Side-chain replacements in an antibody against an archaeal pyrophosphatase

The target is an archaeal nucleoside triphosphate pyrophosphatase: MQVWLASASERRAQLLKEFGFQVKAEALHEHQEIRKCGFTVSQMVKSICTSKVDSAIKEWPSTFDGIAIVADTLVQDPDDAHLALGQPEDEYSAVAVLSRLSGRRHAVWSATALISKTIIEGDGEELLISPGWYAKIWLERALVEIEDLGAHALDDLVSSGSWRGKAGGYDMAGAISEYSQLVDGNEMVVLGLATGAIQTLYEITGVNPSE

The starting antibody Fv, numbered sequentially along each chain (H: heavy, L: light, target residues unprefixed): VH: DVQLQESGPSLVKPSQTLSLTCSVTGDTELVKSLSWIRKFPGNRLEYMGYVSKNDRTRYNPSLKSRISITRDTSKNQYYLDLNSVTTEDTATYYCANKYLEYWGQGTLVTVSA VL: DIVLTQSPATLSVTPGNSVSLSCRASQSLGLNIHWYQQKSHESPRLLIKYALMLMSGIPSRFRGRGRGTRFRLSINSVETEDFGMYFCQQNSNLLTTFGGGTKLEIK

All structures and binding changes here are computed, and none is confirmed by measurement.

The first design replaces L to M at position L:31 in CDR-L1 and Y to F at L:50 in CDR-L2. The leucine rests on T195 and I198; the tyrosine lies against F19, E187 and M188 and hydrogen-bonds to E187. Per the model, affinity probably stays about level, so the starting sequence remains the template for further replacements. Methionine additionally reaches F19, while phenylalanine keeps the packing without the hydrogen bond, suggesting the hydroxyl is dispensable.

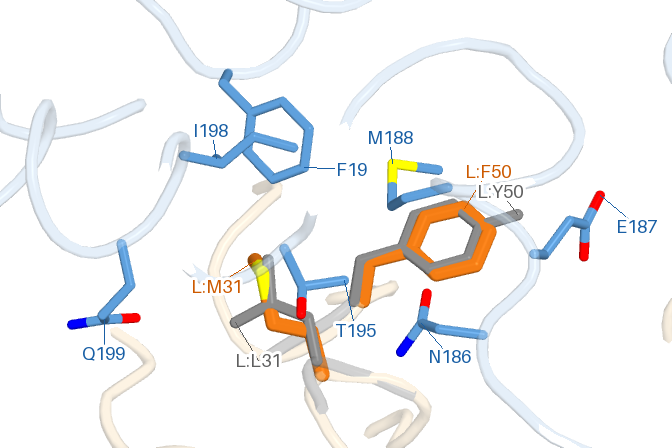
L to M at L:31 and Y to F at L:50 near F19, E187 and T195, with old side chains gray, new ones orange and target residues blue. The close-ups each come from a single predicted structure, whose polar contacts are dashed; the text goes by what most predictions agree on, which may be fewer bonds.

Next come S to Y at H:33 in CDR-H1, where serine hydrogen-bonds to E178, and M to F at L:53, where methionine touches helical E18 and F19. For this variant, predicted binding deteriorates sharply, and the template stands. Tyrosine hydrogen-bonds to E147 and the S180 backbone; phenylalanine leaves E18 but adds F21, I198 and P209. H:E29 also ends up near E178, so charge repulsion or added bulk may outweigh these contacts.

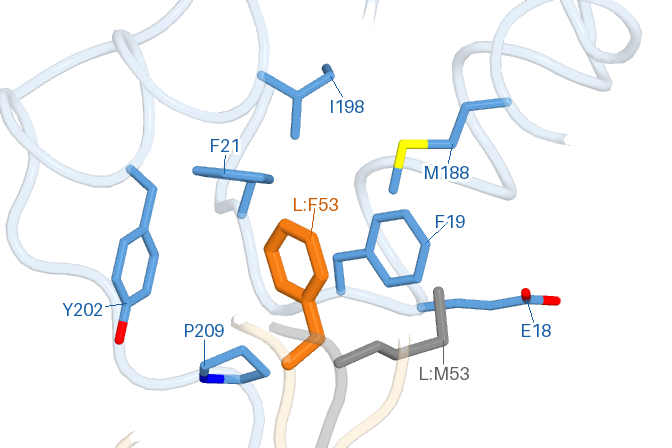
M to F at L:53 near E18, F19 and F21.

K to G at H:53 in CDR-H2 is paired with Y to A at L:50, removing side chains that contact E178 and Y179, and F19, E187 and M188, respectively. Predicted affinity declines, and both are dropped. Glycine only grazes E178, and alanine retains just F19. Lost packing is the likely cost, though either site could be responsible.

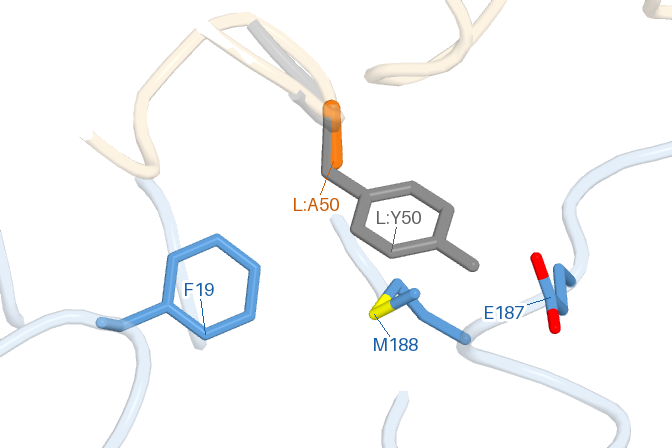
Y to A at L:50 near F19, E187 and M188.

The next design makes N to G at L:32, which leans on N186, and N to S at L:91 in CDR-L3, which skims L182. This variant is predicted to bind tighter and becomes the template. Both new residues make only faint contact with those same neighbors. The contacts do not explain the gain, though smaller residues may ease the fit against the N186 loop.

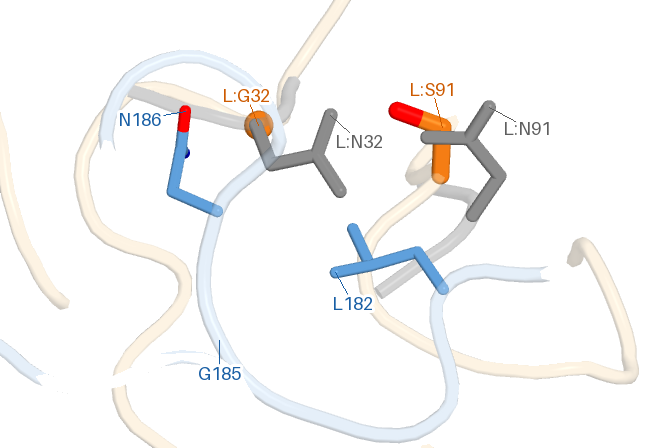
N to G at L:32 and N to S at L:91 near L182, G185 and N186.

G to A at L:30, which brushes N186 and T195, accompanies M to L at L:53, beside E18 and F19. The pair pushes predicted binding far downward and is discarded. No reliable bound structure emerges. Position L:30 may need glycine's backbone freedom, or L:53 a flexible, unbranched side chain.

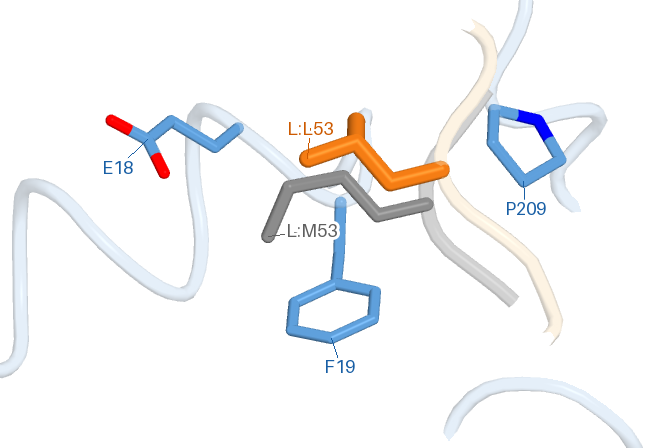
M to L at L:53 near E18, F19 and P209.

Another design combines L to Y at L:31, currently against F19, T195 and I198, with Y to P at L:50, the partner of F19, E187 and M188. Per the model, this greatly lowers affinity, so the template stays. The antibody cannot be placed with confidence. Tyrosine may crowd the helix, while proline removes the aromatic ring and could distort CDR-L2.

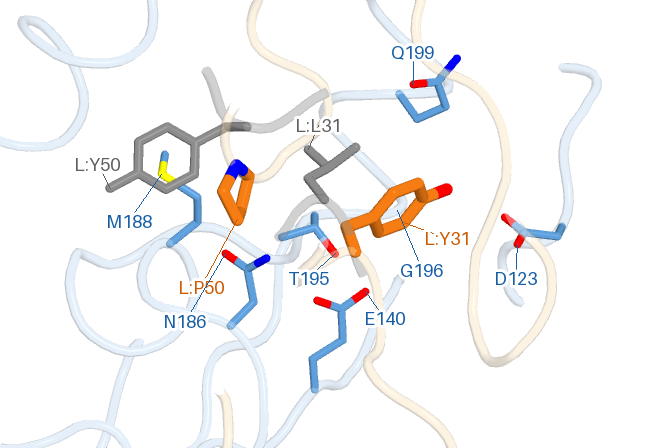
L to Y at L:31 and Y to P at L:50 near N186, M188 and T195.

R to K at H:56, which lies against E147, comes with L to F at L:29, whose backbone hydrogen-bonds to N186. Predicted binding persists essentially unchanged, and neither is kept. Lysine preserves the E147 contact, as suits a similar side chain, while phenylalanine hardly meets N186. Framework L:R67 trades its E140 salt bridge for one with E203, possibly an even exchange.

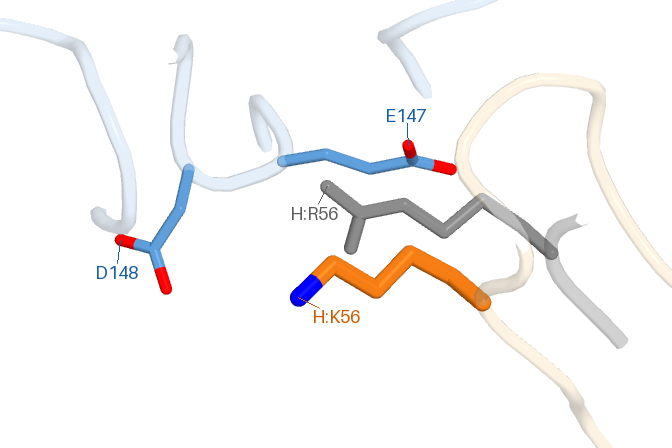
R to K at H:56 near E147 and D148.

CDR-H2 then receives K to P at H:53, which has no stable target contact in this template, and R to F at H:56, beside E147. Predicted affinity improves, and both enter the template. Proline settles against E178 and Y179, and phenylalanine against E147. Hydrogen bonds appear from H:N54 to the D148 backbone, H:Y99 to the S177 backbone, and the H:S33 backbone to E178. A stiffer, better-seated loop is plausible, but neither replacement can be credited alone.

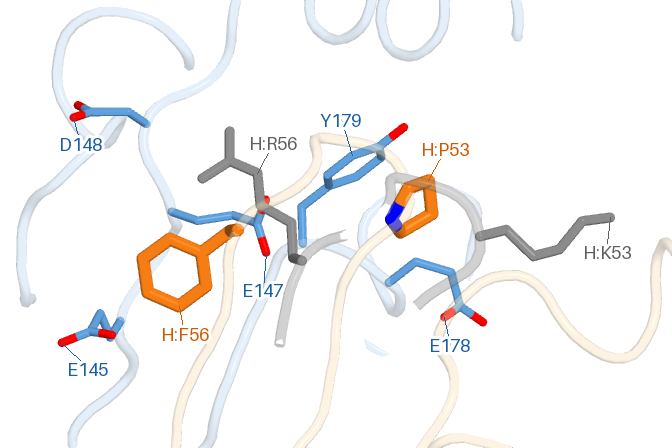
K to P at H:53 and R to F at H:56 near E147, E178 and Y179.

L to K at L:31, which contacts T195 and I198, is joined by G to S at L:32, just within reach of N186. The variant is expected to bind far more weakly and is set aside. Its placement on the target is uncertain. Burying a charge against I198 could be costly, as could adding a side chain at L:32.

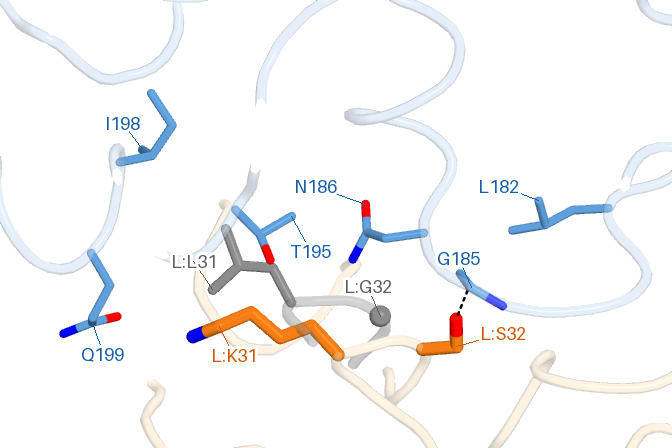
L to K at L:31 and G to S at L:32 near N186, T195 and I198.

T to S at H:28 alters a CDR-H1 residue with no lasting target contact. This moves predicted binding almost nowhere, and the template is retained. Serine also stays clear of the target, so the missing methyl group probably matters little.

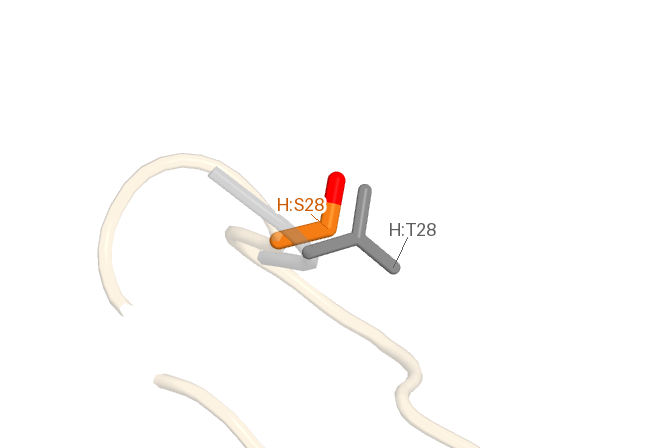
T to S at H:28, with no target residue close enough to draw.

S to I at H:33, where both side chain and backbone hydrogen-bond to E178, is combined with F to K at H:56, against E147. Per the model, affinity probably changes little, and neither carries forward. Isoleucine touches E178 without those bonds, while lysine keeps E147 and forms a salt bridge with E145. Gains and losses may cancel.

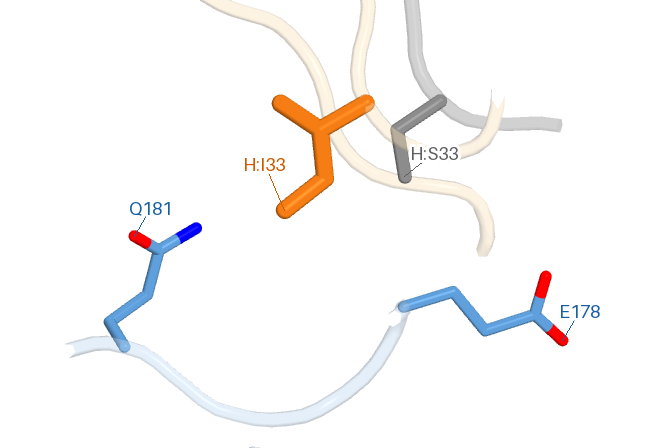
S to I at H:33 near E178 and Q181.

In CDR-L2, Y to W at L:50 changes the ring against F19, E187 and M188, and L to V at L:52 shortens a residue touching F19, Q199 and Y202. Predicted binding holds about steady, leaving the template in place. Tryptophan keeps the packing without the E187 hydrogen bond, and valine retains F19 and Y202. Again, the ring seems more important than the hydroxyl.

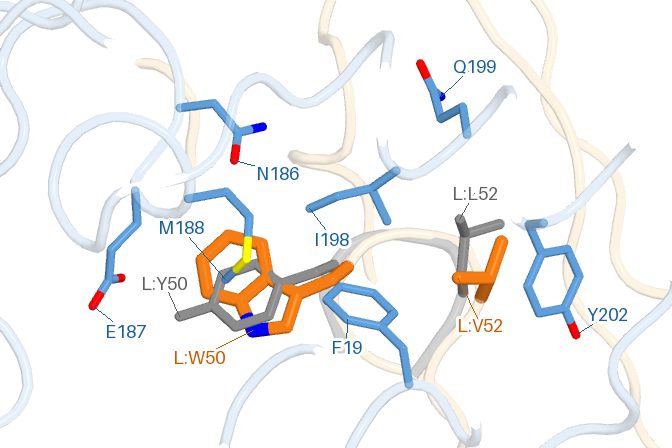
Y to W at L:50 and L to V at L:52 near F19, E187 and Y202.

L to V at L:29 changes only the residue whose backbone hydrogen-bonds to N186. Predicted affinity rises, making this the template. Valine itself scarcely contacts N186, but framework L:R65 gains a salt bridge with E203. The benefit is probably indirect, perhaps through a shift in CDR-L1 that phenylalanine did not provide.

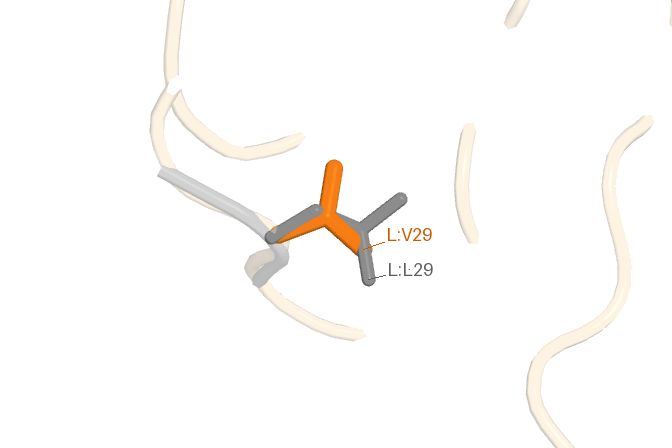
L to V at L:29, with no target residue close enough to draw.

S to W at L:91 enlarges a residue that lightly touches L182. The variant is predicted to bind more weakly and is not adopted. Tryptophan presses on E187, and CDR-L3 gains backbone hydrogen bonds with Q181 and V183, but L:Y50 loses its bond to E187 and H:Y50 its packing on Q181. The large ring may disturb the surrounding fit.

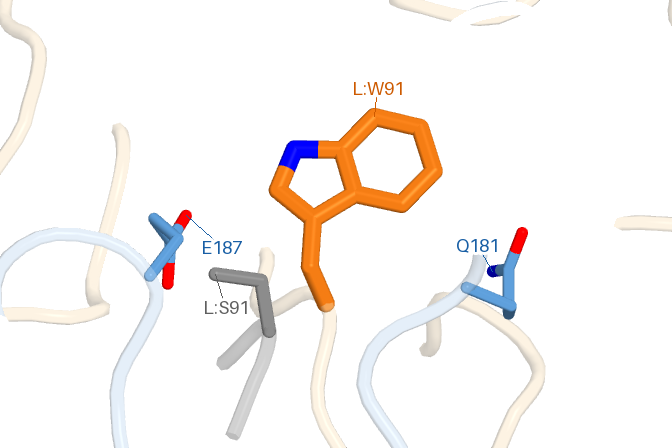
S to W at L:91 near Q181 and E187.

The best design overall carries H:P53, H:F56, L:V29, L:G32 and L:S91, has a confidently modelled interface, and is predicted to bind far better than the start: VH: DVQLQESGPSLVKPSQTLSLTCSVTGDTELVKSLSWIRKFPGNRLEYMGYVSPNDFTRYNPSLKSRISITRDTSKNQYYLDLNSVTTEDTATYYCANKYLEYWGQGTLVTVSA VL: DIVLTQSPATLSVTPGNSVSLSCRASQSVGLGIHWYQQKSHESPRLLIKYALMLMSGIPSRFRGRGRGTRFRLSINSVETEDFGMYFCQQSSNLLTTFGGGTKLEIK

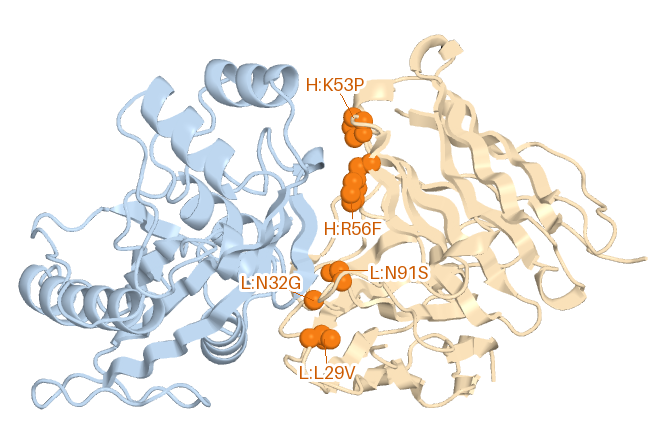
The final complex, target pale blue and antibody pale orange, with side chains that differ from the start as orange spheres.

Against this target, the predictions favor nonpolar coverage of the helical surface around F19. That means an aromatic ring at L:50 against E187 and M188, leucine or methionine at L:31 against T195 and I198, an aliphatic residue at L:52 against Y202, and methionine at L:53. Near the N186 loop they favor compact residues: valine at L:29, glycine at L:30 and L:32, and serine at L:91.

In the heavy chain, they favor proline at H:53 against E178 together with phenylalanine at H:56 against E147, while H:S33 hydrogen-bonds to E178. Basic residues, never replaced here, supply further modelled contacts: H:R58 with E145, H:K98 with the S177 and S180 backbone, L:R65 with E203, and L:R67 with D123 and E140.

The predictions disfavor tryptophan at L:91. With less certainty, because these replacements came in pairs, they also disfavor losing the aromatic ring at L:50, lysine or tyrosine at L:31, tyrosine at H:33, enlarging either CDR-L1 glycine, and leucine or phenylalanine at L:53.